# Fitting a nanobody to the strands of an NPCBM/NEW2 domain

A beta sheet offers a binder little to grip. This site, on an NPCBM/NEW2 domain-containing protein from Actinomycetes, is made of strands and adjoining loops where small nonpolar side chains lie among hydroxyls and acids. The chemical problem is to cover the greasy parts while leaving the polar groups with a partner or access to water.

The target sequence: MHAESYVDIYLGGRCTSFTAEIGVDDEVGPSGSVEFEVSADGVSRYVSPTLTGDDDAVPIAVDVAGAKVLRLKVAVGANGNAHDHADWAAATVHCGS

The starting binder, a 120-residue nanobody: QVQLQESGGGLVQPGGSLRLSCTASESSVSIIVMGWYRQISGKERELVARIFSEVNLPDYSDSVKGRFTITRDNTKNTVYLQMNSLKRGDTAVYYCNAYITLGDKIHRIWGQGTQVTVSS

The two are predicted to dock like this:
Amino acid sequence: MHAESYVDIYLGGRCTSFTAEIGVDDEVGPSGSVEFEVSADGVSRYVSPTLTGDDDAVPIAVDVAGAKVLRLKVAVGANGNAHDHADWAAATVHCGS
Amino acid sequence: QVQLQESGGGLVQPGGSLRLSCTASESSVSIIVMGWYRQISGKERELVARIFSEVNLPDYSDSVKGRFTITRDNTKNTVYLQMNSLKRGDTAVYYCNAYITLGDKIHRIWGQGTQVTVSS
Repeated sequence: MHAESYVDIYLGGRCTSFTAEIGVDDEVGPSGSVEFEVSADGVSRYVSPTLTGDDDAVPIAVDVAGAKVLRLKVAVGANGNAHDHADWAAATVHCGS
Repeated sequence: QVQLQESGGGLVQPGGSLRLSCTASESSVSIIVMGWYRQISGKERELVARIFSEVNLPDYSDSVKGRFTITRDNTKNTVYLQMNSLKRGDTAVYYCNAYITLGDKIHRIWGQGTQVTVSS
């Protein structure tokens, strides 16, 4: 079974893109495994491969035009600790353009 | 497997311009982001400019914003870096960089680097 957590962000239809650097804290090494998902209004727009603490942070960009609610979701792999070391670094929503 | 081919470096006087290009060798890969890092002698590589393919969104370091412009030719998997108003502090080896999706893995790929020297 995988532990999951998420944050919902209200965009109100005013935004066009979401960018971040996704990664796992190096302290957990190869044993910590995480999958990242970005959804807009309940529709999945991006799903990462499984990342570990040994992977470099990955820049992503997701089209969210017209979305009212953005969901940032993290799932921890079956062998992961309950403690979540996933990171959405420099997470930015680009709005008003 | 996937290789980045760079061109365009050289020697230029302060205030001059250069244009770098970088082409990914494999048309079947999905490019997430492509751009340029530079390594000033004695320092770590640092981001200069990159452009995200999906949303066509450029991202610049503060030190080059307003002077450098990155653009992408979708039909050729090529990015260009127009470098204007060059300063001596821009002297560095410039490396093309790409993040690609191949299968269910993300790969970070580097070019060979090209020297840019700004000197009178």

Numbering runs sequentially along each chain, without an antibody scheme. All structures and binding effects here were computed, and none was measured.

In the starting model, the binder's Val33 (CDR1) and Tyr99 (CDR3) rested on the target's Pro59, while Ile106 (CDR3) met Pro49 and Val58. From CDR2, Phe52 covered the target's Pro59, Ile60 and Ala61, Val55 lay against Ser17 and Asp63, Leu57 met His94, and Arg50 formed a salt bridge with Glu21. A script chose the edits, and each round was built on and compared with the current lead, initially this design.

## Round 1: V55E/Y99E/I106P

In this binder, V55E/Y99E/I106P was predicted to reduce binding sharply. The variant could not be placed reliably on the target. Glutamates replaced side chains facing the target's acidic Asp63 and nonpolar Pro59, and proline constrained CDR3 where it had met Pro49 and Val58. Any of these could have been responsible.

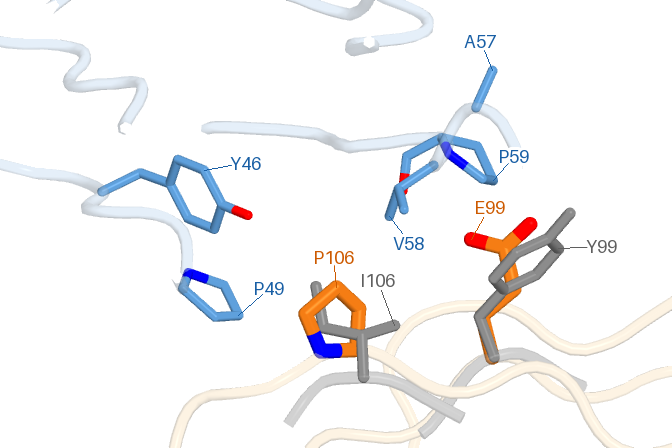
Y99E and I106P laid onto the earlier pose near the target's Pro49, Val58 and Pro59, with old side chains gray, new ones orange and target residues blue. Throughout, dashed lines are the polar contacts of just the one model drawn; the text counts only contacts that most of the models share.

## Round 2: F52K

Basically, F52K pushed predicted binding far downward. The binder's Phe52 had covered the target's Pro59, Ile60 and Ala61, and with lysine no convincing complex emerged. A flexible, charged chain was presumably a poor substitute for a flat ring on this nonpolar stretch.

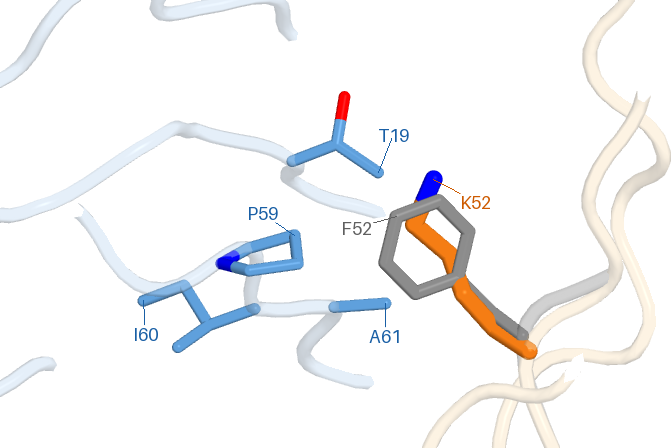
F52K laid onto the earlier pose beside the target's Thr19, Pro59, Ile60 and Ala61.

## Round 3: V33T

V33T, applied to this binder, yielded a tighter predicted binder and became the current lead. Threonine has valine's branched shape with a hydroxyl replacing one methyl, and it stayed against the target's Pro59. The gains appeared elsewhere: the binder's Phe52 reached Thr19, and its Arg108 formed a salt bridge with the target's Asp56. The edit may have let the loops settle differently.

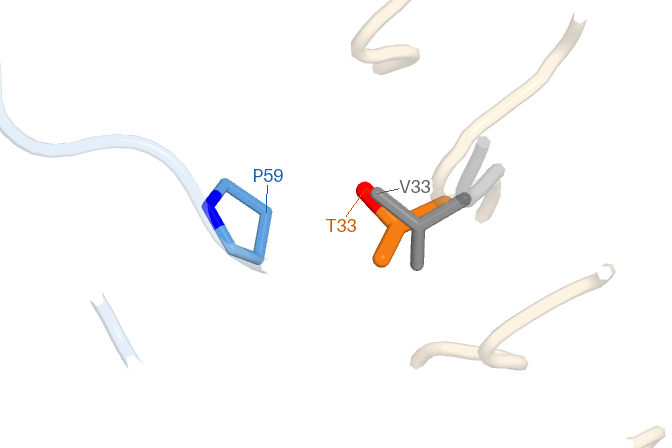
V33T beside the target's Pro59.

## Round 4: R50L

Relative to the current lead, R50L was expected to bind far worse. Leucine could not replace the salt bridge from the binder's Arg50 to the target's Glu21, and the model found no dependable binding position. That suggested the charge pair helped anchor the nanobody.

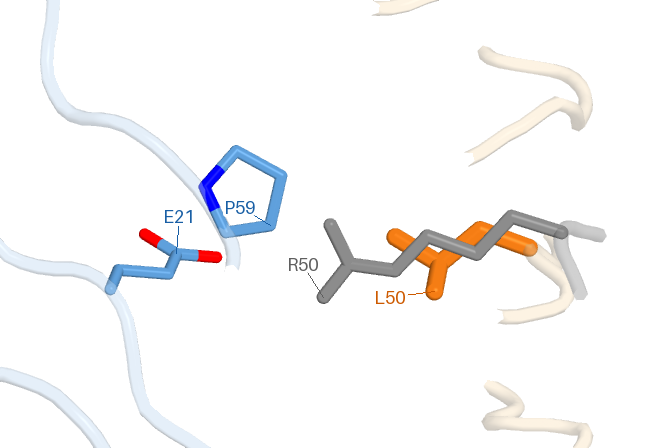
R50L with the target's Glu21 and Pro59.

## Round 5: Y99W

The binder was changed by Y99W, and what followed was a predicted enhancement of binding. In CDR3, Tyr99 had rested on the target's Pro59 alone, whereas tryptophan spread across Ala57, Val58 and Pro59. Its larger ring system probably covered more of these small nonpolar residues. Y99W joined V33T in the current lead.

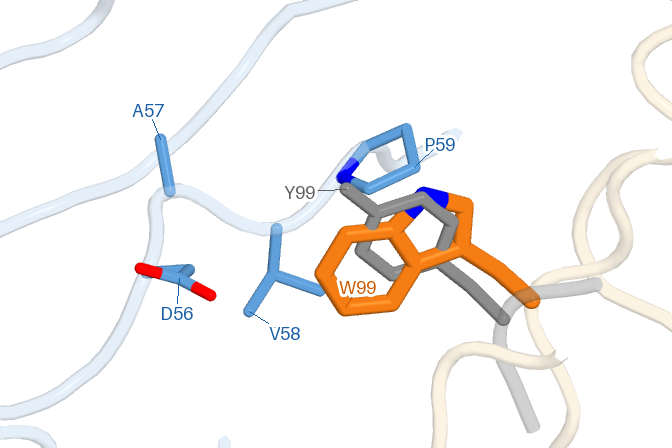
Y99W beside the target's Asp56, Ala57, Val58 and Pro59.

## Round 6: F52Y

In this binder, F52Y reduced predicted binding. Tyrosine met the target's Thr19, Ile60 and Ala61 just as phenylalanine had, so the contacts did not explain the loss. Possibly the added hydroxyl gave up water without finding a good partner.

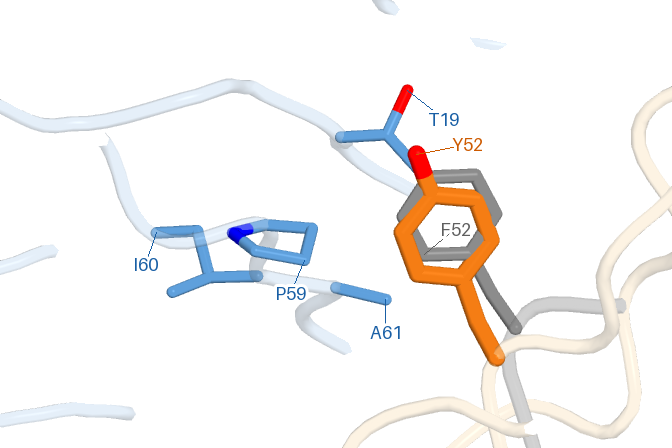
F52Y with the target's Thr19, Pro59, Ile60 and Ala61.

## Round 7: V55Q

V55Q drove predicted binding steeply downward. The binder's Val55 had by then nestled against the target's Ser17, Ala61 and Asp63. Glutamine kept Ala61 and made a hydrogen bond to its backbone, but left the others, and the binder's Leu57 came away from His94. The new bond apparently could not repay the loss of a compact fit along CDR2.

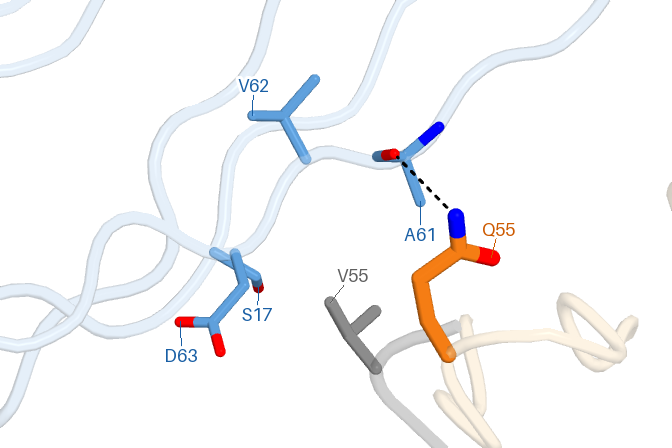
V55Q near the target's Ser17, Ala61, Val62 and Asp63.

## Round 8: W99M

Applied to the current lead, W99M yielded a much looser predicted binder. Methionine kept the target's Pro59 but gave up Ala57 and Val58. Being hydrophobic was evidently not enough at this CDR3 position, which seemed to need a broad, rigid face.

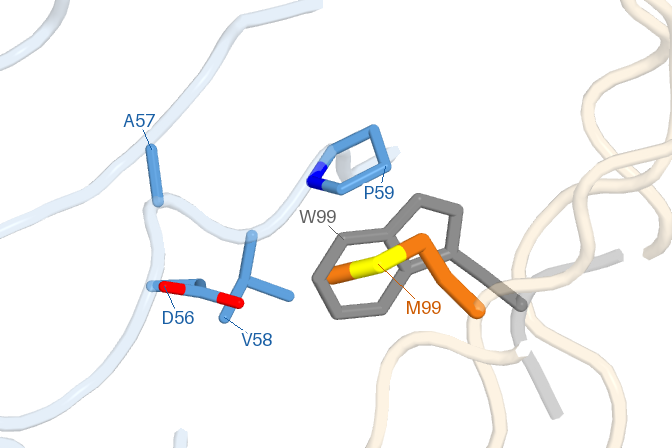
W99M beside the target's Asp56, Ala57, Val58 and Pro59.

## Round 9: F52W

Relative to the current lead, F52W was predicted to bind far worse. Tryptophan retained the target's Thr19, Ile60 and Ala61 and also reached Pro59, so lost contact was not the explanation. The bulkier ring may have fitted awkwardly between CDR2 and the strands, a reminder that touching more does not guarantee fitting better.

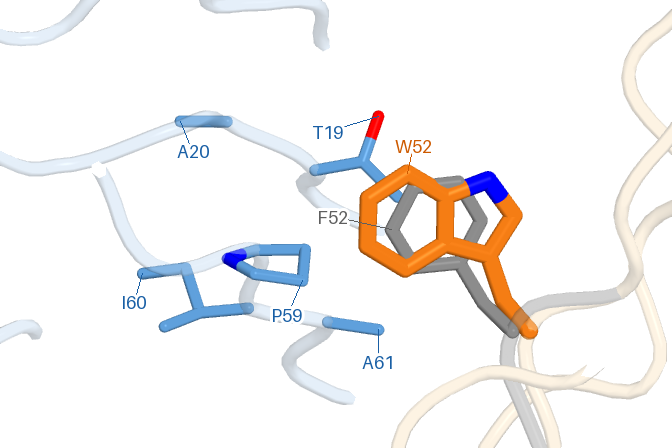
F52W with the target's Thr19, Ala20, Pro59, Ile60 and Ala61.

## Round 10: I32V

The binder was changed by I32V, and the predicted result was impaired binding. Both side chains only grazed the target's Pro59, leaving no clear explanation in the contacts. The missing carbon may have helped support CDR1.

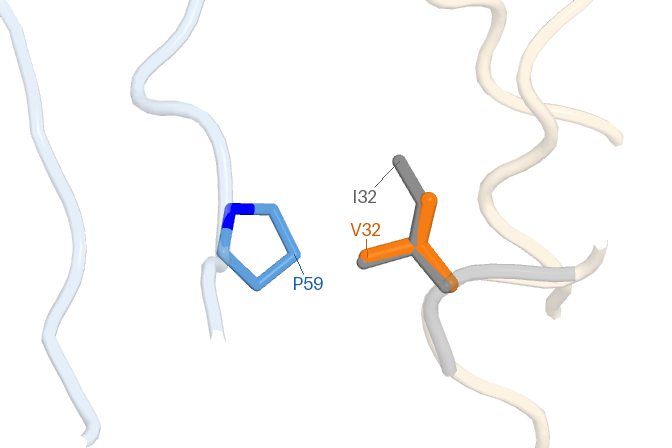
I32V near the target's Pro59.

## Round 11: F52D

In this binder, F52D cut predicted binding severely. Aspartate kept the target's Ala61 but lost Thr19 and Ile60, and the binder's Val55 slipped off Ala61. The short carboxylate covered little of the patch, and its charge was probably unwelcome on an already acidic target.

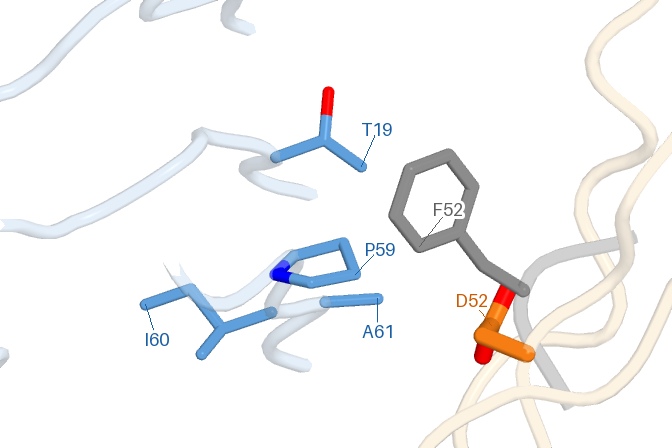
F52D with the target's Thr19, Pro59, Ile60 and Ala61.

## Round 12: I32L/H107D/R108K

Together, I32L/H107D/R108K pushed predicted binding upward, and all three entered the current lead. The binder's Leu32 brushed the target's Val58 as well as Pro59. Lys108 preserved the salt bridge to the target's Asp56, though without arginine's additional packing against it. Position 107 had no lasting contact before or after. These small differences did not account for the gain, and no single edit could be credited.

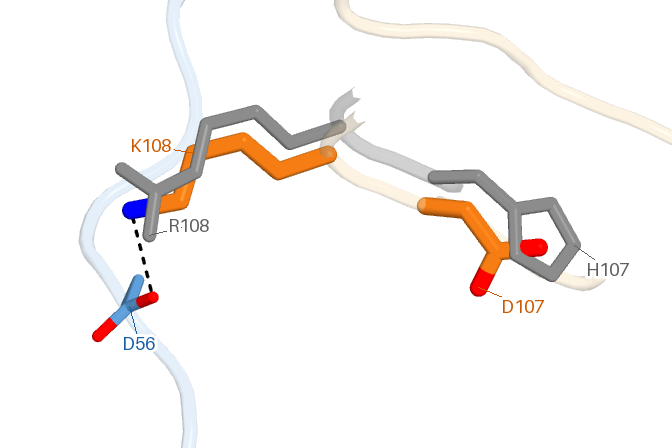
R108K and H107D with the target's Asp56.

## Round 13: E54F

E54F, applied to this binder, gave a looser predicted complex. In CDR2, Glu54 had skimmed the target's Ala61, and phenylalanine only skimmed Ala61 and Asp63. Removing an acid might seem helpful against this target, but the ring found little to cover and probably remained exposed to water.

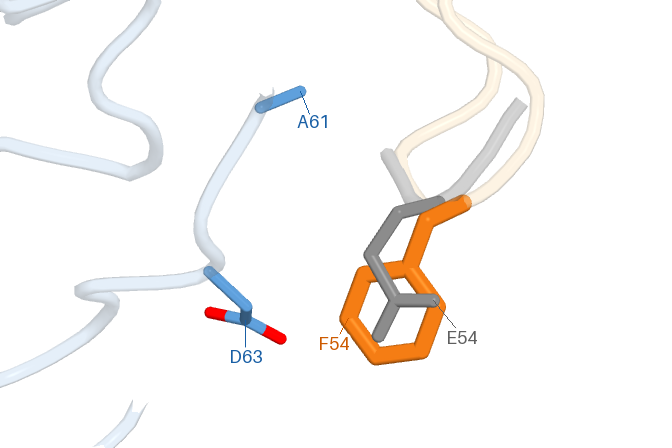
E54F near the target's Ala61 and Asp63.

## Round 14: L32E

Compared with the current lead, L32E was expected to bind much worse. The binder's Leu32 had lightly touched the target's Val58 and Pro59, while glutamate held no stable contact. The loss was large for so marginal a contact. Together with I32V, it suggested that CDR1 needed a fairly large hydrophobic residue here, perhaps to hold its shape.

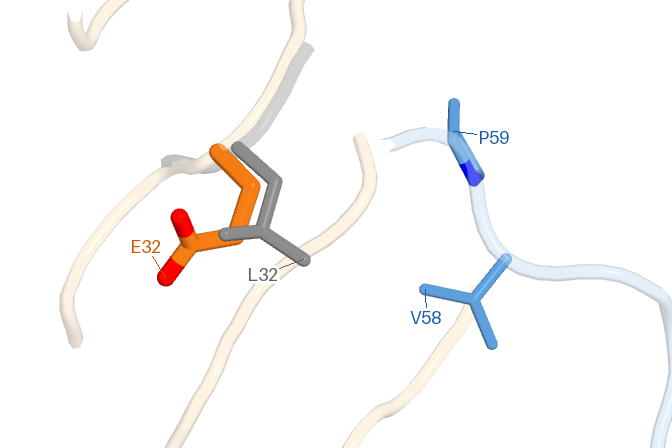
L32E near the target's Val58 and Pro59.

## Round 15: F52V/E54I/L57N

The binder was changed by F52V/E54I/L57N, and a severe predicted impairment followed. No trustworthy docking remained. The edits removed the ring covering the target's Thr19 and Pro59 through Ala61, changed a marginal neighbor of Ala61, and made His94's partner polar. Earlier rounds made F52V a suspect, but its share could not be separated.

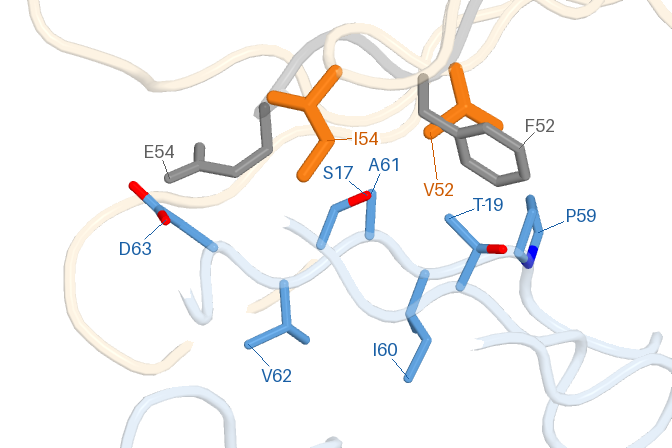
F52V and E54I near the target's Ser17, Thr19, Pro59, Ala61 and Asp63.

## Round 16: F52Y

In this binder, which now carried I32L/H107D/R108K, F52Y again reduced predicted binding. Both rings met the target's Thr19, Pro59, Ile60 and Ala61. Seeing the same result in two backgrounds strengthened the inference that the hydroxyl itself was a liability.

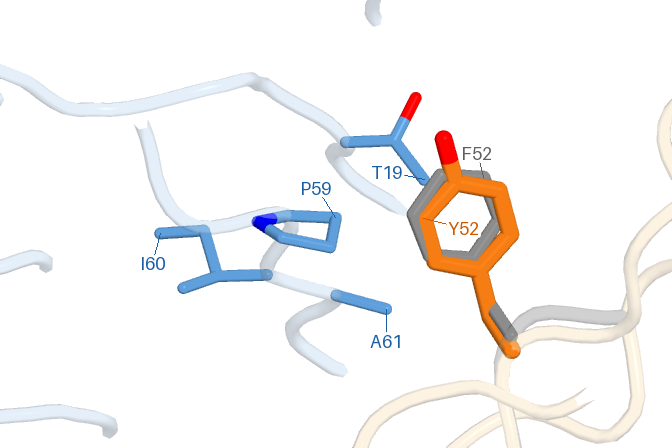
F52Y against the target's Thr19, Pro59, Ile60 and Ala61.

## Round 17: V55R

Basically, V55R sent predicted binding downward. Arginine might have paired with the target's Asp63, but it only grazed Thr16 and Ser17, abandoning valine's contacts with Ala61 and Asp63. The binder's Glu54 settled against Ala61 and Val62, bringing its negative charge close to Asp63. As with glutamine, a long polar chain seemed to disturb the fit of CDR2.

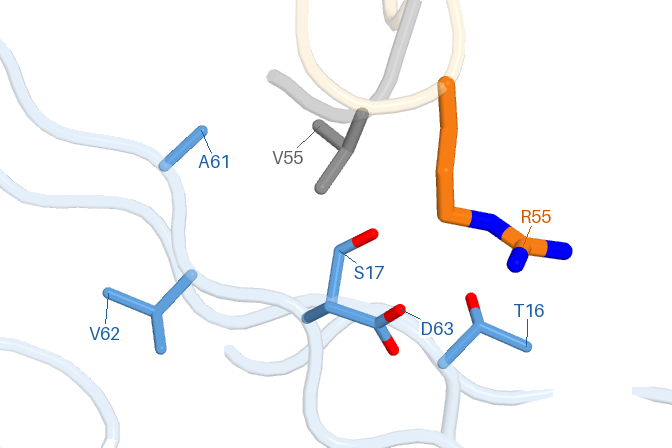
V55R near the target's Thr16, Ser17, Ala61, Val62 and Asp63.

## Round 18: S53T/N56D/I100V

S53T/N56D/I100V yielded a binder predicted to be about equivalent to the current lead, and the edits were not kept. Binder positions 53 and 56 in CDR2 and 100 in CDR3 made no persistent contact with the target before or after. That probably explained the tolerance, even of an added charge.

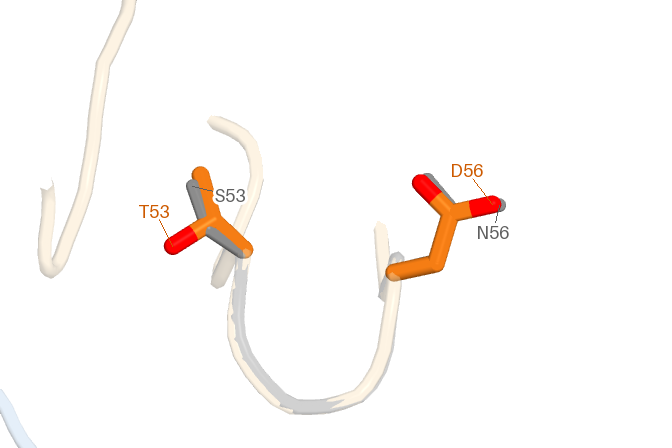
S53T and N56D, with no target residue close enough to draw.

## Round 19: S53T

Relative to the current lead, S53T alone was expected to bind about the same, and it was not carried forward. Neither serine nor threonine engaged the target. Its neutrality also made it unlikely that S53T had masked a large combined effect from the other two edits in round 18.

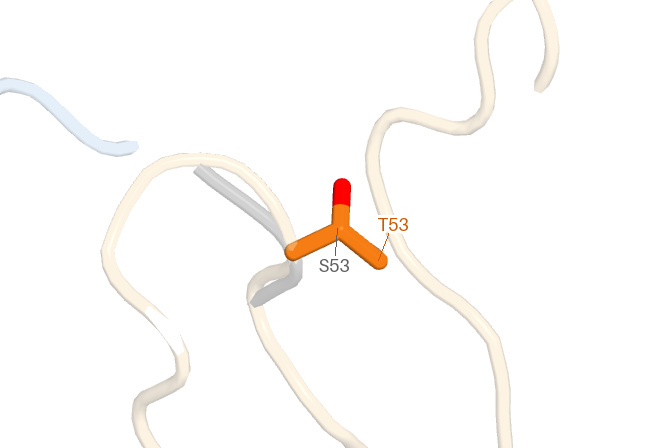
S53T, with no target residue within drawing range.

## The final design

The best design overall came from round 12 and carried I32L/V33T/Y99W/H107D/R108K. It was predicted to bind far better than the start, although confidence in its modelled interface was only moderate.

The final sequence: QVQLQESGGGLVQPGGSLRLSCTASESSVSILTMGWYRQISGKERELVARIFSEVNLPDYSDSVKGRFTITRDNTKNTVYLQMNSLKRGDTAVYYCNAWITLGDKIDKIWGQGTQVTVSS

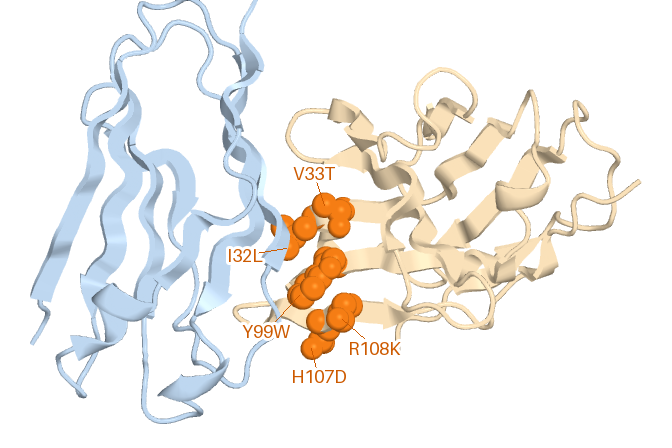
The whole final complex, with the target pale blue, the binder pale orange and side chains that differ from the start as orange spheres.

## What this target wants from a binder

The predictions favor covering the target's Ala57 to Ala61 stretch with two differently sized aromatic side chains. Binder position 99 did best with tryptophan, which finally spanned Asp56 through Pro59. Position 52 did best with phenylalanine, lying over Thr19, Pro59, Ile60 and Ala61, where an added hydroxyl, a larger ring and either charge all fared worse.

Around those rings, the predictions favor threonine over valine at binder position 33, against Pro59, and a compact valine at 55, against Ser17, Ala61 and Asp63. Position 32 appears to need a hydrophobe the size of leucine or isoleucine. The binder's Leu57 on His94 and Ile106 on Pro49 and Val58 complete the nonpolar contacts, though neither was tested alone.

Positive charge is favored where it reaches an acid: the binder's Arg50 with the target's Glu21 and, less firmly established, Lys108 with the target's Asp56. The predictions argue against removing Arg50, putting charges on the nonpolar patch, trading Val55 for long polar chains, or placing phenylalanine at 54, where it has little to cover.